# Substitutions in a minibinder against a Bradyrhizobium response regulator

The starting design was an 86-residue minibinder that laid two helices against a response regulator receiver domain-containing protein from Bradyrhizobium. All structures and outcomes described here were computed, and none was measured at the bench.

Target sequence: MSAAIRVLVVDDEALICSFIEDALCDGGFEACSVHSGEVALSTFRDGREGCRALLTDVNLGSGISGWELARQIREITPGFPVIYMTSASAPDWKSQSVDGSVLIEKPFTPAQLAAAVSQLLDTGLSPG

Starting design: PSFAEQAAAVRRFIRRKERLIRLGKEEIAKRKREIRREGNGATKRRMERQLATFMVFFAAFVRFFKENLPASLRRERELLEMARRQ

Folding the sequences together gives this model.
Amino acid sequence: MSAAIRVLVVDDEALICSFIEDALCDGGFEACSVHSGEVALSTFRDGREGCRALLTDVNLGSGISGWELARQIREITPGFPVIYMTSASAPDWKSQSVDGSVLIEKPFTPAQLAAAVSQLLDTGLSPG
Amino acid sequence: PSFAEQAAAVRRFIRRKERLIRLGKEEIAKRKREIRREGNGATKRRMERQLATFMVFFAAFVRFFKENLPASLRRERELLEMARRQ
Repeated sequence: MSAAIRVLVVDDEALICSFIEDALCDGGFEACSVHSGEVALSTFRDGREGCRALLTDVNLGSGISGWELARQIREITPGFPVIYMTSASAPDWKSQSVDGSVLIEKPFTPAQLAAAVSQLLDTGLSPG
Repeated sequence: PSFAEQAAAVRRFIRRKERLIRLGKEEIAKRKREIRREGNGATKRRMERQLATFMVFFAAFVRFFKENLPASLRRERELLEMARRQ
């Protein structure tokens, strides 16, 4: 198994997805970007992308939130690694987040993103 | 990889960040024009909030790159010097 770990990136801002993809690439990861929770769910259910972690903005516009997206993915695949992105303090994250997830505040640096993904995959939700 | 190959990788890293900065500036200018043309008040306010959020994220990205650029340039120069000593 020599392929880089692929991350499902969900943000309704397409250019932010591009910045995130570049940061993940620098960290040695691959990315599959989608712009809504509904498309993210269909992409995940399809399984063809082979994503090993979810990185989702909490606010995804008019559709389901990143909170709900993560819960639905965990119904399909228990323990799936999840990172949430938020643009403000998130007082609700402890009541809304799935167990063992990570929260990262925007704005963040590429280095902060790569560290968060690596830490999550090291702490027991990864296959290694 | 050779020292020359390592230096080229540093240069490619710098160029990728410069490209993203250019694209972000272009997107901001584009969205400002779209906002000016928008006649519906609620739509205009939503576009303004989205742009403001993007601009905060973009400013942090630009600051991070500028703060780290001198170290990247020093690393590239050092690798090129090592390649020339061989």

On binder helix 1, Arg16 and Lys17 formed salt bridges with the target's helical Asp22 and Asp26, and Arg31 paired with target loop residue Glu13. Binder Phe13, Leu20 and Glu27 packed along the same face. On helix 2, Phe54, Phe57, Phe58 and Phe61 together covered the target's hydrophobic Leu15, Ile16 and Phe19, while Val56, Phe57, Ala60 and Phe64 met the target's Lys106 to Pro110 stretch. Each design was compared with its parent sequence, the best one up to that point.

1. R31N with F64Y left predicted affinity about level. Binder Asn31 lost the salt bridge to target Glu13, while Tyr64 kept the old ring's contacts with target Thr109 and Pro110 and added Ala111. The effects may have cancelled, or both may have been small. The starting design remained the parent sequence.

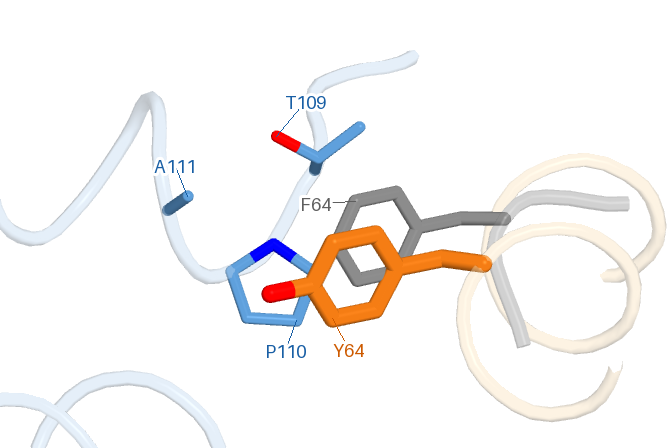
F64Y beside target Thr109, Pro110 and Ala111, with the old side chain gray, the new one orange and target residues blue. The close-ups each come from a single predicted structure, whose polar contacts are dashed; the text counts only contacts that most of the models share.

2. In the L20I, F54W design, the modelled interaction was weakened. Binder Leu20 had rested on target Phe19 and Asp22, and Phe54 on target Leu15, Ile16 and Phe19. A β-branched residue and a larger ring may have fitted poorly, but the complex was too uncertain to show this.

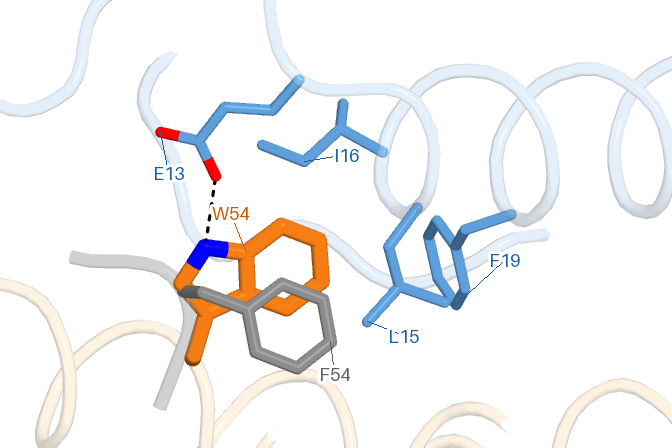
F54W with target Glu13, Leu15, Ile16 and Phe19.

3. R16V with F54D was predicted to be highly unfavorable for binding. No reliable placement emerged. Valine could not replace the binder arginine's salt bridges to target Asp22 and Asp26, and burying an aspartate against the hydrophobic patch would probably be costly.

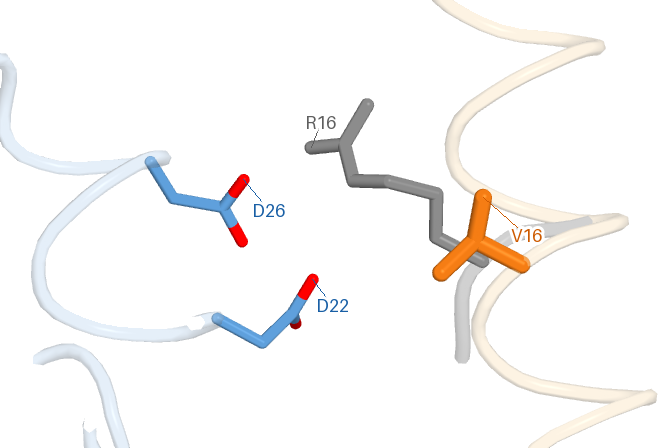
R16V laid onto the earlier pose, with target Asp22 and Asp26.

4. The Q50R, A60N, F61M design was predicted to bind much more strongly than the parent sequence. Binder Gln50 had only grazed target Glu13, whereas Arg50 bridged to both Asp12 and Glu13 in that acidic loop. Binder Asn60 stayed against target Pro107, and Met61 kept target Phe19 but lost Pro110. The new charge pairing was the likeliest benefit, although no design isolated it. All three substitutions were carried forward.

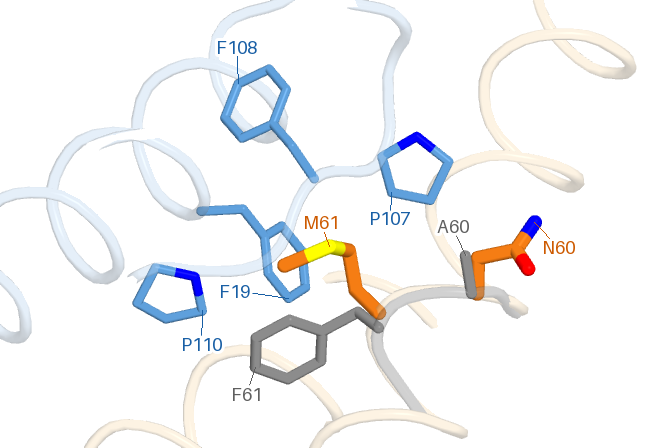
F61M and A60N with target Phe19, Pro107, Phe108 and Pro110.

5. As a variant of the new parent sequence, G24D with R31K was a far weaker predicted binder. Binder Lys31 lay against target Leu15 instead of pairing with Glu13, so keeping the charge did not keep the bridge. Binder Asp24 lost glycine's marginal contact with target Leu15, and packing loosened elsewhere on helix 1.

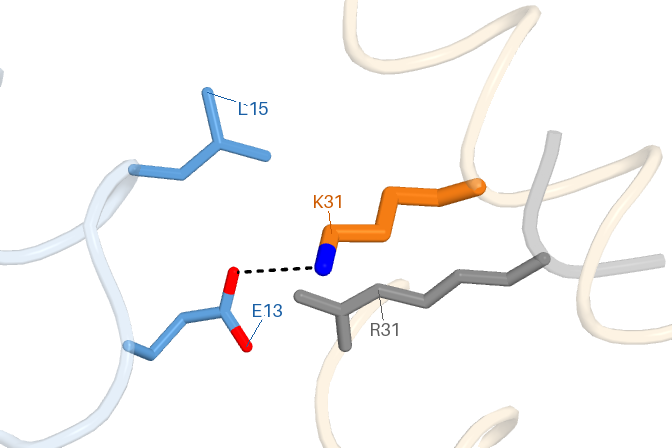
R31K with target Glu13 and Leu15.

6. Carrying K17Y, F54I and F58Y, the binder fell far short of the parent sequence in modelled binding. Its Tyr17 offered a hydrogen bond to target Asp26 in place of salt bridges to Asp22 and Asp26. The smaller Ile54 kept target Ile16 but lost Leu15, while Tyr58 stayed on target Phe19. Poorer charge pairing and hydrophobic coverage may both have contributed.

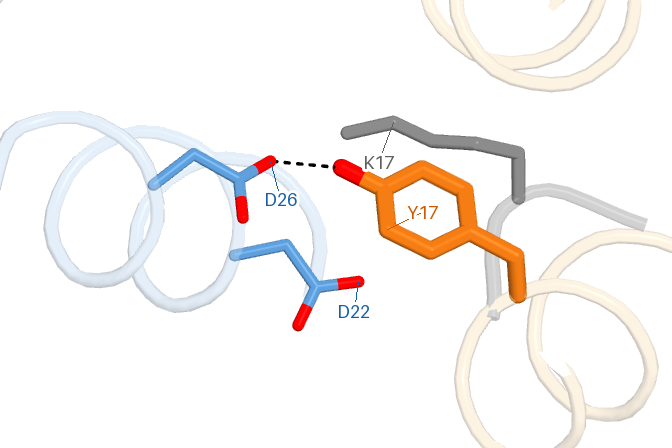
K17Y with target Asp22 and Asp26.

7. R31M with L80R sent predicted affinity sharply down. Binder Met31 gave up the bridge to target Glu13, and position 80 lay off the interface before and after. Bridges from binder Arg16 to target Asp26 and from Arg50 to target Asp12 also disappeared, suggesting a wider disturbance.

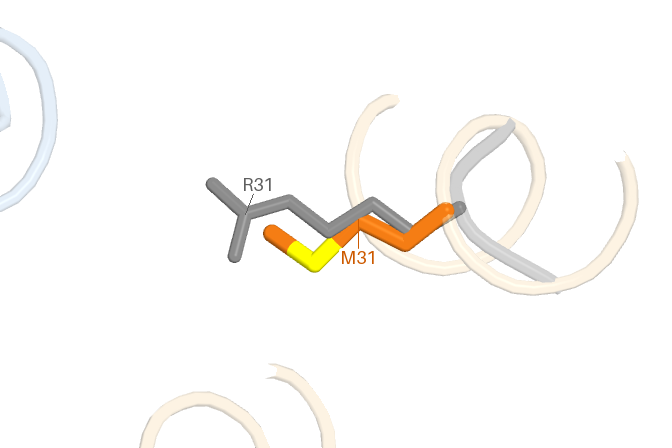
R31M, with the old binder laid onto the new pose.

8. In the L20K, L23F, F64T design, the computed interaction was greatly weakened. Binder Lys20 made a hydrogen bond to target Ser18 and a salt bridge to Asp22, but abandoned leucine's packing against target Phe19. Binder Phe23 lost target Leu15, and Thr64 left target Thr109 and Pro110. The new polar contacts apparently did not repay the losses.

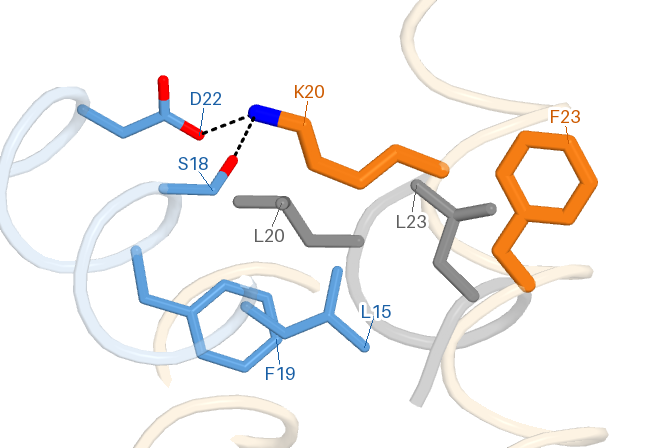
L20K and L23F with target Leu15, Ser18, Phe19 and Asp22.

9. K17E with R31M was strongly unfavorable for predicted binding. The binder could not be placed with confidence. In the old arrangement, its Glu17 would face like charges on target Asp22 and Asp26, and Met31 could not form a salt bridge with target Glu13.

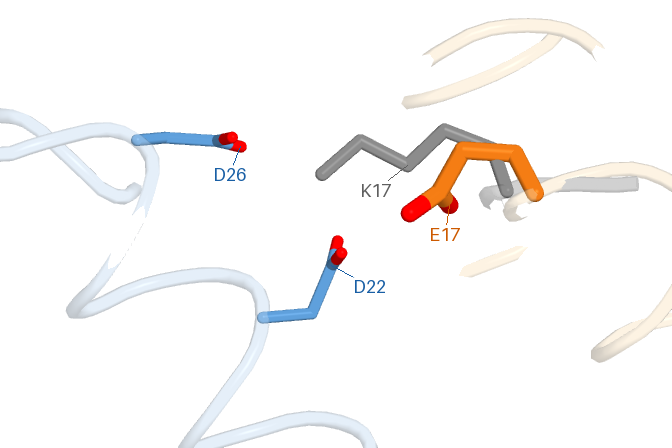
K17E laid onto the earlier pose, with target Asp22 and Asp26.

10. The F13Y, K17H design was expected to bind much less strongly than the parent sequence. Binder Tyr13 only brushed target Asp26, where phenylalanine had packed. Binder His17 still touched target Asp22 but formed neither of lysine's salt bridges, plausibly because histidine is shorter and mostly uncharged.

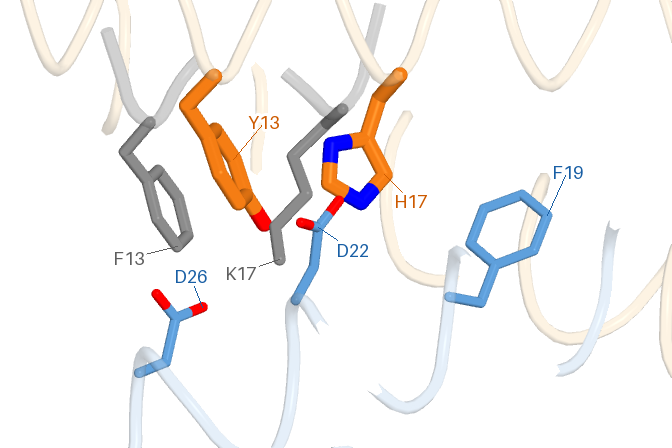
K17H and F13Y with target Phe19, Asp22 and Asp26.

11. The combination of F13V, R16L and F54Y made a much weaker binder in the prediction. With no trustworthy pose, the cause remained open. The substitutions shrank a side chain resting on target Asp26, removed a positive charge facing the aspartates and brought a hydroxyl toward the hydrophobic patch.

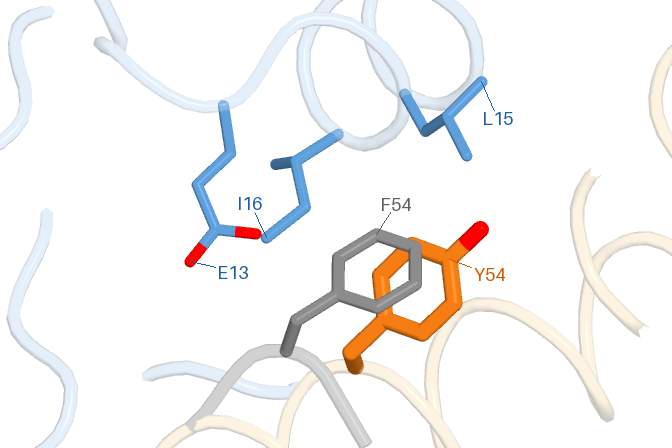
F54Y with target Glu13, Leu15 and Ile16.

12. The binder carrying R16H and R31N greatly underperformed the parent sequence in computed binding. Its placement was uncertain, but it lacked the arginines that had engaged target Asp22, Asp26 and Glu13. R31N had been tolerated in design 1, which cast suspicion on R16H, though the backgrounds differed.

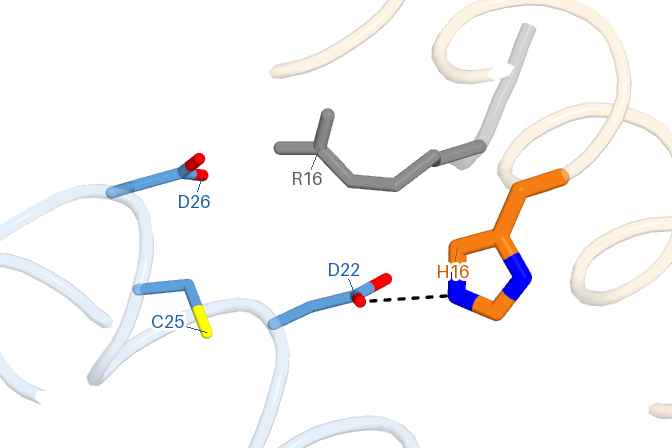
R16H with target Asp22, Cys25 and Asp26.

13. F57I with F64D moved predicted affinity up. Binder Ile57 kept target Ile16, Lys106 and Pro107 and exchanged Phe19 for Phe108. Binder Phe54 regained target Phe19, and Thr53 met target Lys106 and Pro107, so a smaller residue at 57 may have let helix 2 settle differently. Binder Asp64 touched target Pro110 but sat near the like charge of target Asp26, which did not explain a gain. Both substitutions were kept.

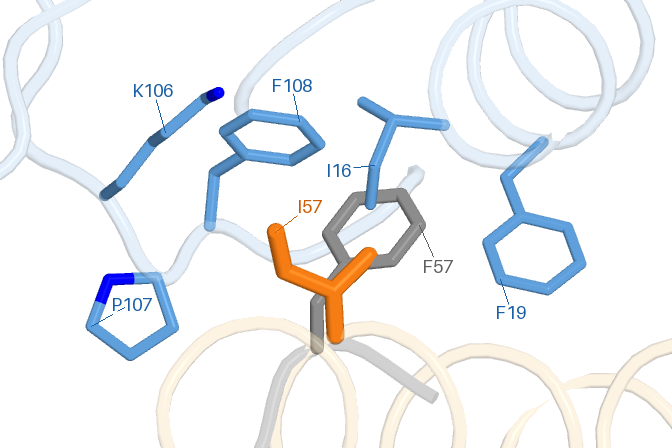
F57I, with the old binder laid onto the new pose, beside target Ile16, Phe19, Lys106, Pro107 and Phe108.

14. In the V56G, M61F design, the modelled interaction was strengthened. The restored binder Phe61 reached target Asp22 as well as Phe19, while Gly56 largely relinquished target Pro107. Binder Leu20 recovered target Ser18 and Phe19, although Arg16 lost its bridge to target Asp26. Fuller packing around target Phe19 may have outweighed the losses. This became the parent sequence.

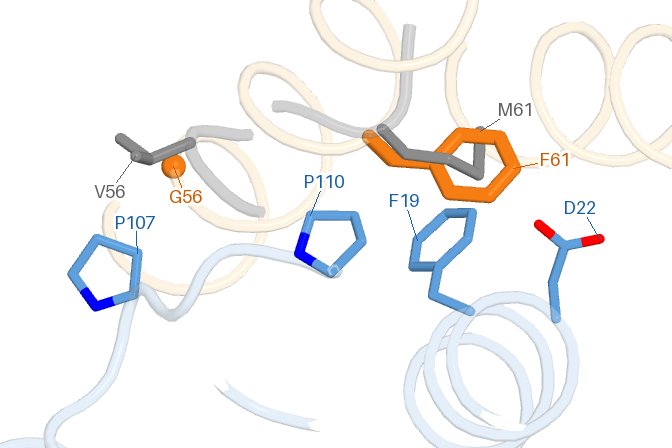
M61F and V56G with target Phe19, Asp22, Pro107 and Pro110.

15. The L20V, R31V design was predicted to bind far less strongly than that parent sequence. The shorter binder Val20 retained target Phe19 but no longer reached Ser18 or Asp22, and Val31 lost the bridge to target Glu13. Contacts gained by binder Arg16 and Phe61 evidently did not compensate.

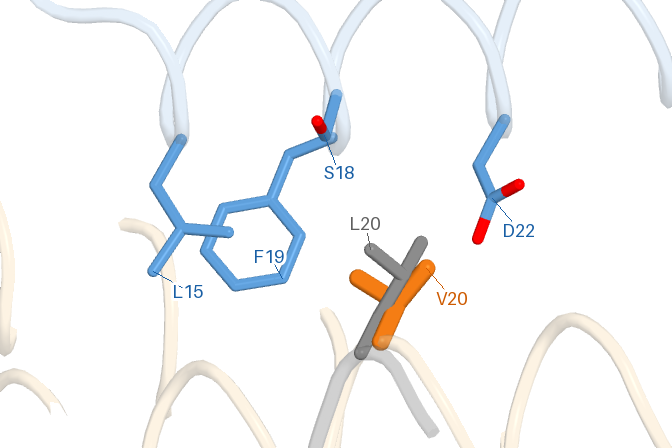
L20V with target Leu15, Ser18, Phe19 and Asp22.

16. R31L with F54E gave a much weaker predicted binder. Binder Glu54 lost target Leu15 and Phe19 and put a negative charge beside target Glu13, just as Leu31 withdrew a positive one. Binder Arg50 also lost its bridge to target Asp12. Repulsion and lost packing probably acted together.

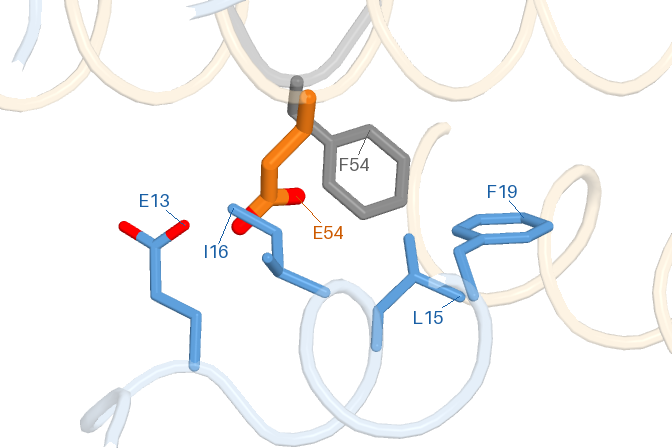
F54E with target Glu13, Leu15, Ile16 and Phe19.

Design 14 ranked best overall, with a confidently modelled interface and far better predicted binding than the start. It carried Q50R, V56G, F57I, A60N and F64D, position 61 having returned to phenylalanine.

Final design: PSFAEQAAAVRRFIRRKERLIRLGKEEIAKRKREIRREGNGATKRRMERRLATFMGIFANFVRDFKENLPASLRRERELLEMARRQ

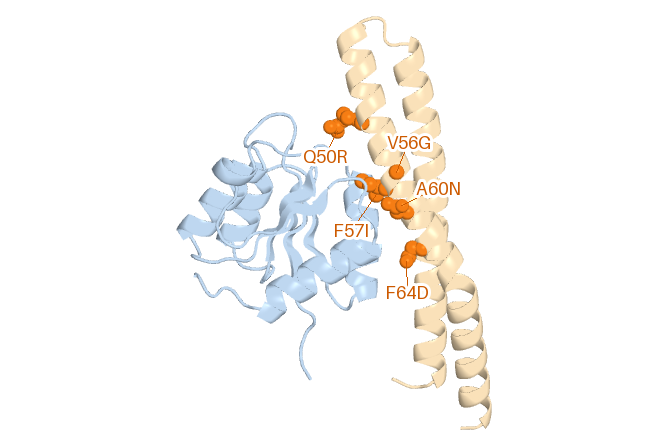
The final complex, with the target pale blue, the binder pale orange and side chains that differ from the start as orange spheres.

The predictions favored a hydrophobic center flanked by long, positively charged side chains. Binder Arg16 and Lys17 suited the target's Asp22 and Asp26 patch, while Arg31 and Arg50 suited its Asp12 and Glu13 loop. The case for Arg31 was less clean, since it was never changed alone and one design tolerated its loss. Between these charged ends, binder Leu20, Leu23, Phe54, Ile57, Phe58 and Phe61 covered target Leu15, Ile16 and Phe19. The edge facing target Lys106 to Pro110 accepted smaller or polar residues, including binder Asn60, which finished hydrogen-bonded to the backbone of target Phe108.

Because substitutions always came in groups, these preferences remain inferences. On that basis, the predictions argued against neutral or acidic residues at binder positions 16 and 17, β-branched or charged replacements for Leu20, and every tested replacement for Phe54, with acids there looking especially ill-suited beside target Glu13.